The binder, an antibody Fv, covers a sheet of strands and the adjoining loops on a DOMON-like domain-containing protein from Pseudomonadota. This surface mixes charged and nonpolar side chains.

Target: MLHQLICHSDTPSAAVDRIDVAVARPEPGILALRYTVAGRIASISLAPPSEPQRTDDLWRTTCFEAFVEAAPGAGYYEFNLSPSSKWAAYHFTDYREGMALAELSPPAIITGANATHIDVDALIYLPANDEPWQLALTAVIEETDGAKSYWALKHPPGKADFHHSDGFVLELA

Starting design: VH: EVQLQQSGPELVKPGASVKMSCKASGYTFEDSRINWVKQSHGKSLEWIGRIFTDGGYTFYNQKFKGKATLTVDKSSRTAHMELRSLTSADSALYFCVREDEQYLRIMAYWGQGTTVTVSS VL: DILLTQSPAILSVSPGERVSFSCRASQSVYRFLHWYQQRTNGSPRLVIKYVKKLESGIPSRFSGSGSGTDFTLSINSVESEDIADYYCQQVKKSPTTFGGGTKLEIK

Predicted starting complex, target first:
Amino acid sequence: MLHQLICHSDTPSAAVDRIDVAVARPEPGILALRYTVAGRIASISLAPPSEPQRTDDLWRTTCFEAFVEAAPGAGYYEFNLSPSSKWAAYHFTDYREGMALAELSPPAIITGANATHIDVDALIYLPANDEPWQLALTAVIEETDGAKSYWALKHPPGKADFHHSDGFVLELA
Amino acid sequence: EVQLQQSGPELVKPGASVKMSCKASGYTFEDSRINWVKQSHGKSLEWIGRIFTDGGYTFYNQKFKGKATLTVDKSSRTAHMELRSLTSADSALYFCVREDEQYLRIMAYWGQGTTVTVSS
Amino acid sequence: DILLTQSPAILSVSPGERVSFSCRASQSVYRFLHWYQQRTNGSPRLVIKYVKKLESGIPSRFSGSGSGTDFTLSINSVESEDIADYYCQQVKKSPTTFGGGTKLEIK
Repeated sequence: MLHQLICHSDTPSAAVDRIDVAVARPEPGILALRYTVAGRIASISLAPPSEPQRTDDLWRTTCFEAFVEAAPGAGYYEFNLSPSSKWAAYHFTDYREGMALAELSPPAIITGANATHIDVDALIYLPANDEPWQLALTAVIEETDGAKSYWALKHPPGKADFHHSDGFVLELA
Repeated sequence: EVQLQQSGPELVKPGASVKMSCKASGYTFEDSRINWVKQSHGKSLEWIGRIFTDGGYTFYNQKFKGKATLTVDKSSRTAHMELRSLTSADSALYFCVREDEQYLRIMAYWGQGTTVTVSS
Repeated sequence: DILLTQSPAILSVSPGERVSFSCRASQSVYRFLHWYQQRTNGSPRLVIKYVKKLESGIPSRFSGSGSGTDFTLSINSVESEDIADYYCQQVKKSPTTFGGGTKLEIK
């Protein structure tokens, strides 16, 4: 099922018409994501293709993200997925606290783009369990003029804040 | 049960065009990725491109840009591929293939294939 | 494009023998390699996904192994229903590509 990401009202986009994401949990420890961006793709900054590599600060440019609370009270993971195949994974013990690198298998990222669409497919590995996962799904889009827009399933009131618990609205059994 | 029913064999002249169809039966056409694959007589398989049934947008193997055009008709649950400027090199078996929805880039559901024969 | 080289082109074995199919990639495809079976006059059928994960409904005599650039599909006791062409596919880099296939024959 497709879920639409909502552009934060403080950061309107000139280039992006819509962002959709399809989500699946094919196995207890695997999250599958398919982001689709529709718009004027020539106006979006896309990092060039690269070998998969753990890299910090990917959110400073176009980046797709998933936040996973894998069990109640166990904190959450943040995954950053670059169209280049660079990636990051962090674990937080609570809201923006206790950040550490998550020692997980590298996500698999496959990207396609044309004049009107970007597809970013990712296979993400987490510790397997039988708990329902609570997800926040987001994107940062940087345009070629440097403007950034912030997209999420749901935004809390005020500034864009992808870590806010209000955004974890998607349950994945 | 998902099935892809492809149109019948085509015998065509060099220089002509052909348009073949791939009709889905089942409940999931609307949010699908349909790939097209060429199988030449030496049995080699080549990916032609992919079309998304929700918006009709396409990605092509650069080798087939200008040769193949992929479209969808959501009302009839049918995907189409048109091949133009046919030559004997285009004689092949052409499959439509629906991707699996649980994993990434898995060609899970194959049609029976459409044979195209380009005769001089 | 990533080239996948399958060897040998033809495997001829007796029923009950173990057989292995080789697929070599021109660059690392990590774990993004799938195996398909195609019987005469049939469509390809997924056998193994992601190098070693057996597809539902495929007999346990099939297995996969390898990593990076070198991959193997194995059948530990060949049966007559296994007569087919076998193809590997990489999905790491666009365009997705297939190996040239290996034909399995029974003596």

Every structure, gain, loss and neutral effect here is computed rather than measured. Binder residues are marked VH or VL, and unmarked residues belong to the target. Numbering is sequential along each chain. Each variant is built on and compared with the incumbent, the best design so far.

What is the verdict on VH Y57Q/F59W/D100K?

Result: Strongly detrimental to predicted binding. In the incumbent, VH Tyr57 hydrogen-bonds to Thr36 and rests against His117, VH Phe59 lies over Gly112, Ala113 and Asp119, and VH Asp100 grazes Arg34. The variant cannot be placed reliably, so its contacts offer no explanation.

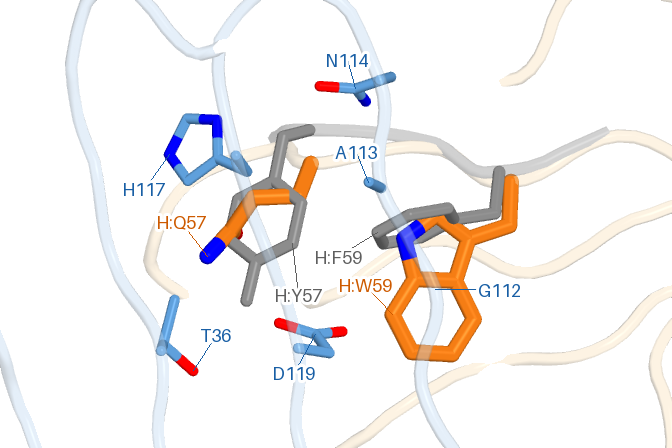
VH F59W/Y57Q laid onto the earlier pose near Thr36, Gly112 and His117, with old side chains gray, new ones orange and target residues blue. Only one of the repeated predictions is pictured each time, with dashes for its possible hydrogen bonds; the text goes by what most predictions agree on, which may be fewer bonds.

Does VH Q102F/L104H/R105Y do anything to binding at all?

Result: Yes, it greatly weakens predicted binding. VH His104 lacks the leucine's contacts with Ala122 and Leu123, and VH Tyr105 gives up the arginine's salt bridge to Asp121. Both hydrogen-bond to Asp121, and VH Phe102 meets Ala24 and Pro26, but these gains apparently fall short.

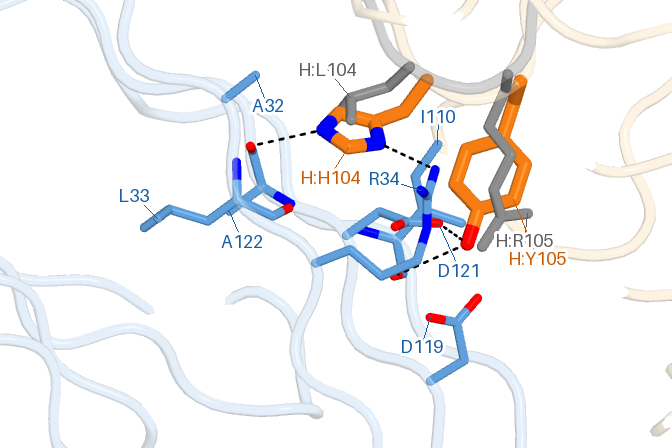
VH L104H/R105Y beside Arg34, Ile110 and Asp121.

Could VL R31K/Y50F cost the binder some of its grip?

Result: Yes, the modelled grip loosens. VL Arg31 lies against Tyr125 and hydrogen-bonds to it, whereas lysine scarcely reaches it. VL Phe50 keeps the contact with Leu123, but VL Tyr30 loses its hydrogen bond to Glu51. The missing polar contacts may explain the decline.

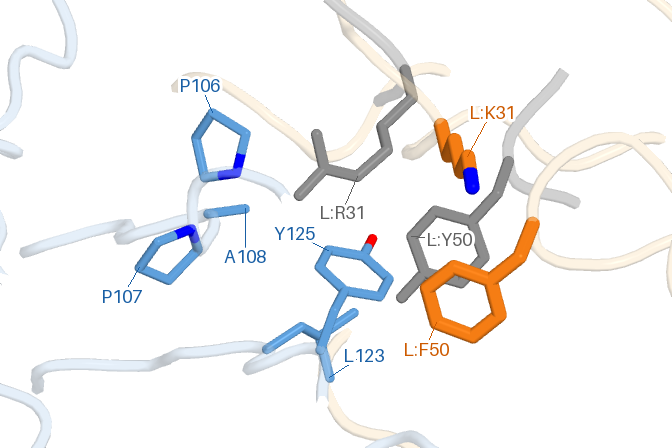
VL R31K/Y50F beside Leu123 and Tyr125.

What is the verdict on VH D54E/F59Y with VL Y30M?

Result: Highly detrimental, by prediction. VH Tyr59 adds hydrogen bonds to Gly112 and Asp119, and VH Glu54 escapes the like charge of Asp20. However, VL Met30 abandons Glu51 and Pro52, and VH Phe52 leaves Asp119. These losses may outweigh the gains.

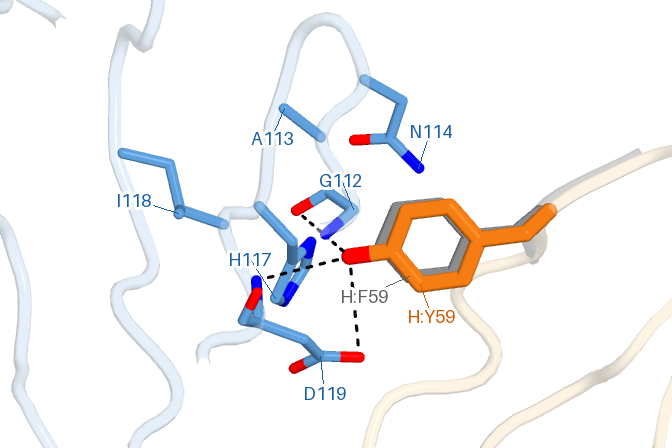
VH F59Y beside Gly112, Ala113 and Asp119.

Does VH L104P with VL F32A affect binding at all?

Result: Yes, computed binding weakens sharply. The substitutions remove a leucine nestled among Arg34, Asp121, Ala122 and Leu123, and a ring touching Ala108. Proline might also distort CDR-H3, but no dependable arrangement of the complex emerges to check this.

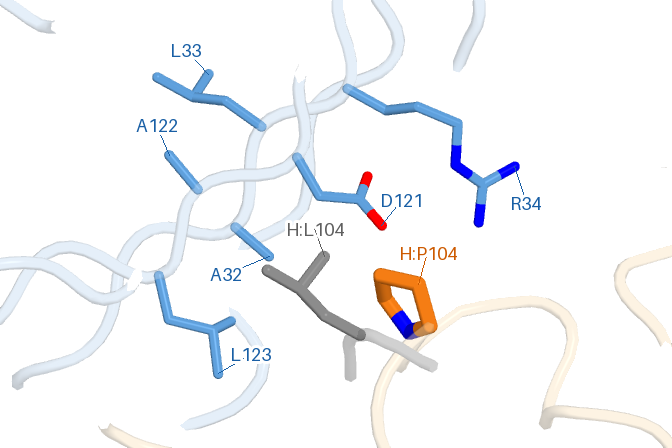
VH L104P with Arg34, Asp121 and Leu123.

Could VH R105F with VL F32A cost the binder some grip?

Result: Yes, the predicted grip loosens. VH Phe105 still meets Ile110 but cannot form a salt bridge to Asp121, and VL Ala32 loses Ala108. The binder also sits differently, which makes the cause hard to localize.

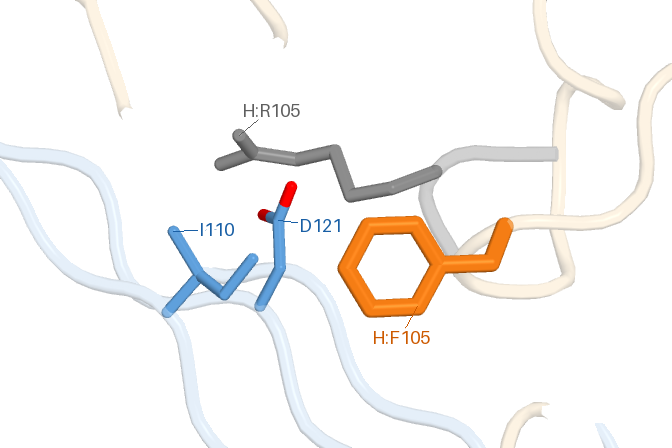
VH R105F beside Ile110 and Asp121.

What is the verdict on VL Y30F/V91L?

Result: Detrimental to modelled binding. VL Phe30 stays against Pro52 but lacks the hydroxyl that bonds to Glu51, a plausible cost even though VL Lys92 now pairs with that glutamate. VL Leu91, like valine, only brushes Ile110.

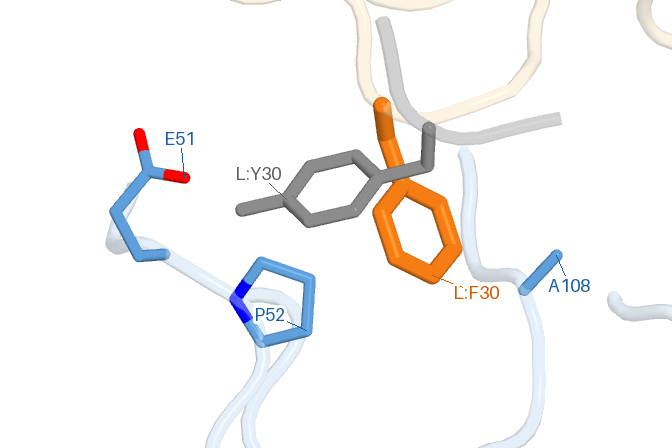
VL Y30F beside Glu51 and Pro52.

Does VH G55E with VL K92Q do anything to binding?

Result: Yes, it strengthens predicted binding, and this variant becomes the incumbent. Where glycine makes no stable contact, VH Glu55 forms a salt bridge to Arg18 and a hydrogen bond to His117, probably outweighing repulsion from Asp20. VL Gln92 has only a glancing contact where lysine has several, though its contribution is not isolated.

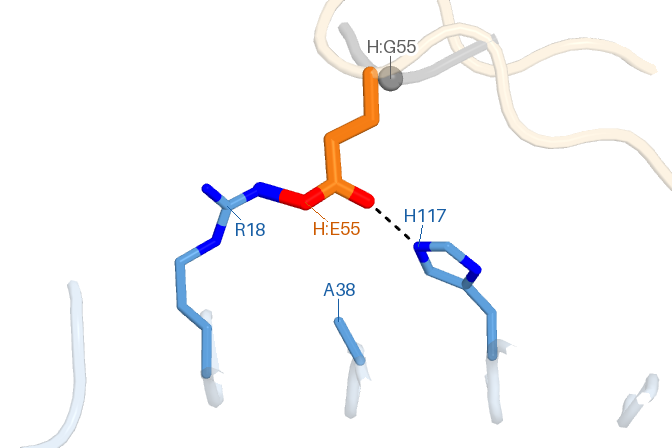
VH G55E beside Arg18 and His117.

Could VH Q102E/R105F with VL F32A loosen the binder's hold?

Result: No, the computed hold tightens, and all three substitutions carry forward. VH Phe105 keeps Ile110 and loses the Asp121 salt bridge, while VH Glu102 and VL Ala32 make only faint contacts. The binder shifts: VH Arg33 releases Asp119 and Asp121, VH Arg50 pairs with Asp121, and VL Tyr30 reaches Ser105 and Pro106. Two of these substitutions fare poorly as an earlier pair, so their effect seems to depend on VH Glu102, the updated incumbent, or both.

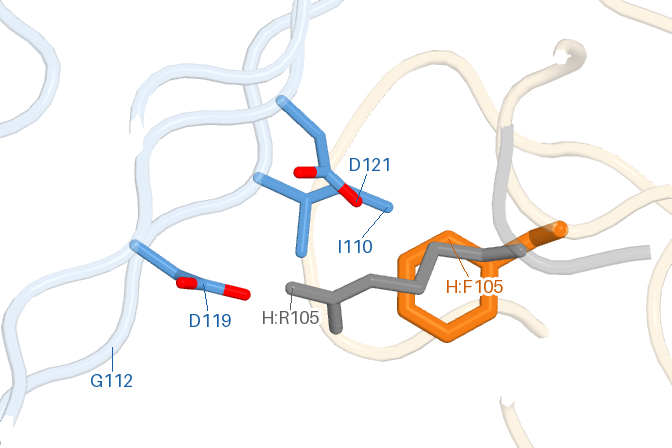
VH R105F beside Ile110, Asp119 and Asp121.

What is the verdict on VH R33L/Y103D?

Result: Beneficial to predicted binding, so both join the incumbent. VH Leu33 removes a positive charge next to Arg34, plausibly easing repulsion, while VH Asp103 largely lets go of Pro26. VH Leu104 gains Ala22, and VH Phe105 trades Ile110 for Ala32 and Ala122. Neither substitution can be credited alone.

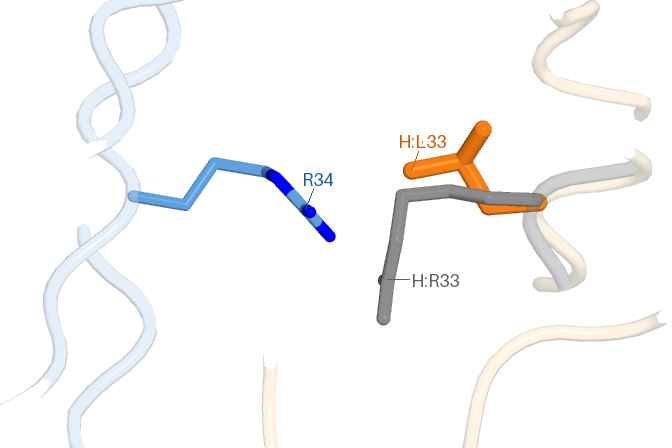
VH R33L beside Arg34.

Does VH F105R with VL A32G change binding at all?

Result: Yes, modelled binding becomes much weaker. VH Phe105 sits among Ala32, Asp121, Ala122 and Leu123. Arginine loses Ala32 and hydrogen-bonds to the backbone of Ala108 and Asp121 without recovering its salt bridge, so its charge may be poorly accommodated. VL Gly32 loses a light touch on Leu123 and could make its loop more flexible.

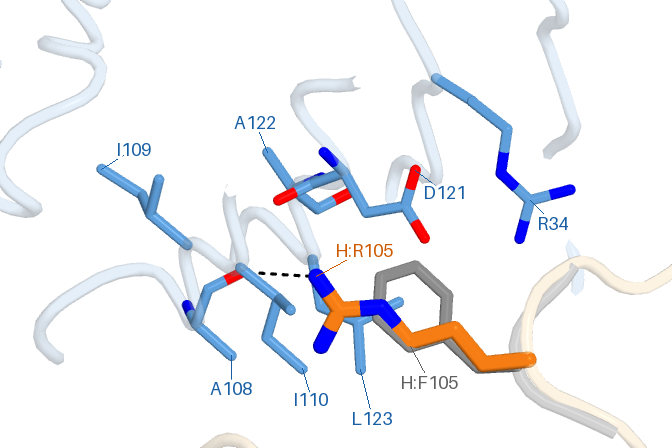
VH F105R beside Ala108, Asp121 and Leu123.

Could VH Y57E/E102M cost the binder some grip?

Result: Yes, the grip is expected to loosen. VH Tyr57 hydrogen-bonds to Asp119, whereas glutamate puts a like charge beside it, a likely penalty. VH Glu55 also loses its hydrogen bond to His117. VH Met102, like its predecessor, merely skims Ala24.

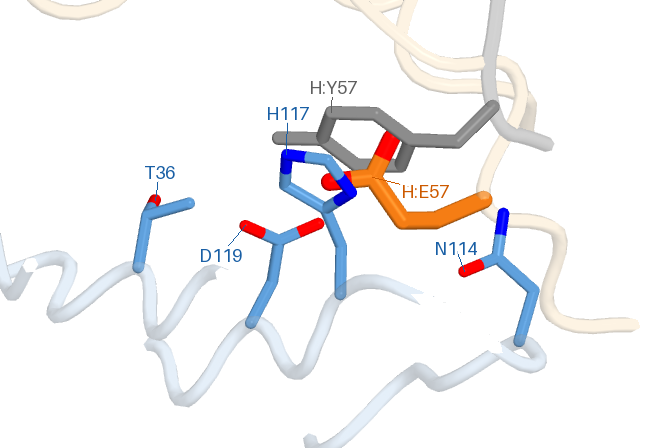
VH Y57E beside His117 and Asp119.

What is the verdict on VH R50P with VL Y30S/V91I?

Result: Roughly neutral for predicted binding, so the incumbent stays. VH Pro50 gives up salt bridges to Asp119 and Asp121 but removes a like charge near Arg34. VL Ser30 keeps Tyr125 while losing Ser105 and Pro106. New packing, including VL Ile91 against Leu123 and VH Leu104 against Val23 and Ala24, may compensate.

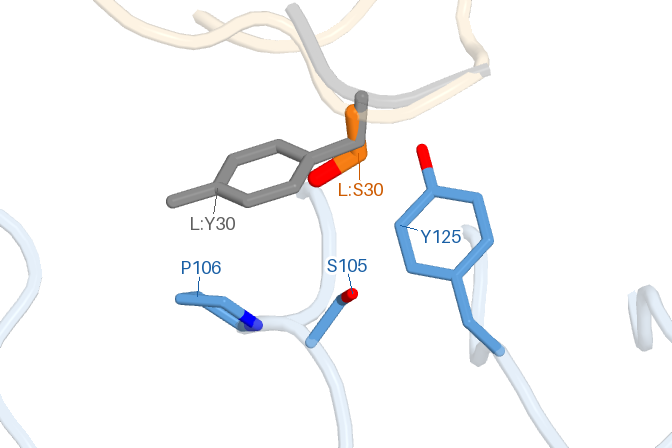
VL Y30S beside Ser105, Pro106 and Tyr125.

Does VH L33W with VL Y50D do anything to binding?

Result: Yes, it weakens computed binding severely. VL Tyr50 spans Pro26, Glu27, Ile30 and Leu123, whereas aspartate offers just a hydrogen bond to Tyr125 and probably suits this largely nonpolar patch poorly. VH Trp33 presses against Arg34 and Asp119, perhaps displacing VH Tyr57, which loses Asp119.

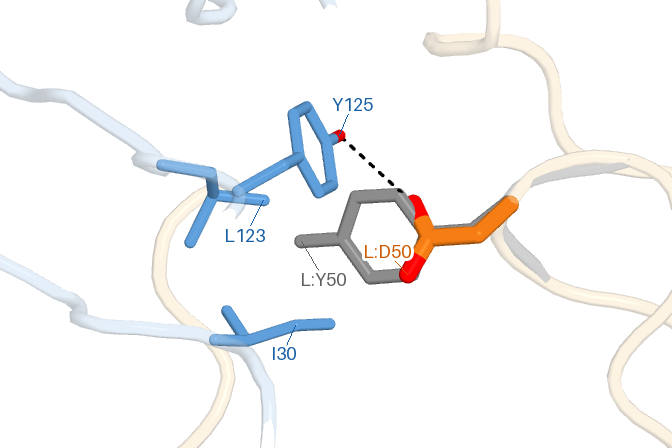
VL Y50D beside Ile30, Leu123 and Tyr125, with the old binder laid onto the new pose.

The best design overall carries VH R33L/G55E/Q102E/Y103D/R105F and VL F32A/K92Q. It is predicted to bind far better than the starting design, and its interface is modelled with confidence.

Final design: VH: EVQLQQSGPELVKPGASVKMSCKASGYTFEDSLINWVKQSHGKSLEWIGRIFTDEGYTFYNQKFKGKATLTVDKSSRTAHMELRSLTSADSALYFCVREDEEDLFIMAYWGQGTTVTVSS VL: DILLTQSPAILSVSPGERVSFSCRASQSVYRALHWYQQRTNGSPRLVIKYVKKLESGIPSRFSGSGSGTDFTLSINSVESEDIADYYCQQVQKSPTTFGGGTKLEIK

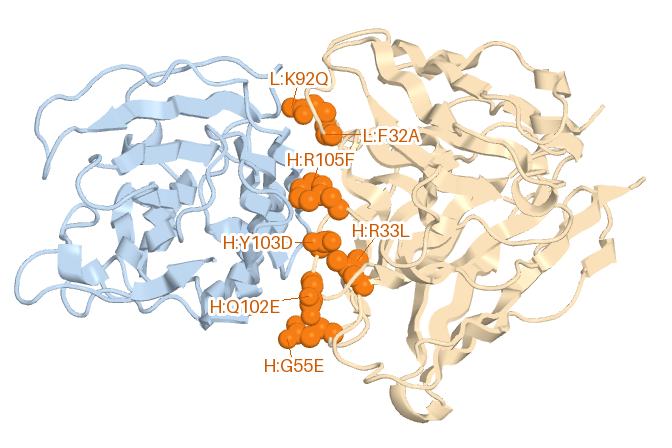
The final complex, with the target pale blue, the binder pale orange and side chains that differ from the start as orange spheres.

Against this target, the predictions favor a nonpolar CDR-H3 core: VH Leu104 against Ala22, Ala32, Leu33 and Arg34, and VH Phe105 against Ala32, Ala122 and Leu123, although that phenylalanine is favored only alongside other substitutions. Aromatic rings flank this core, with VH Tyr57 at His117 and Asp119, VH Phe59 over Gly112 and Ala113, and VL Tyr50 across Ile30 and Leu123. Polar partners complete the modelled interface: VH Glu55 with His117, VH Glu99 with Arg34, VL Gln92 with Tyr125 and VL Lys93 with Glu51.

The predictions argue against an unpaired positive charge beside Arg34, an acid at VH position 57 or VL position 50, and histidine or proline at VH position 104. They also discourage trading close packing for extra hydrogen bonds. Because every variant combines substitutions, these preferences for individual positions remain inferences.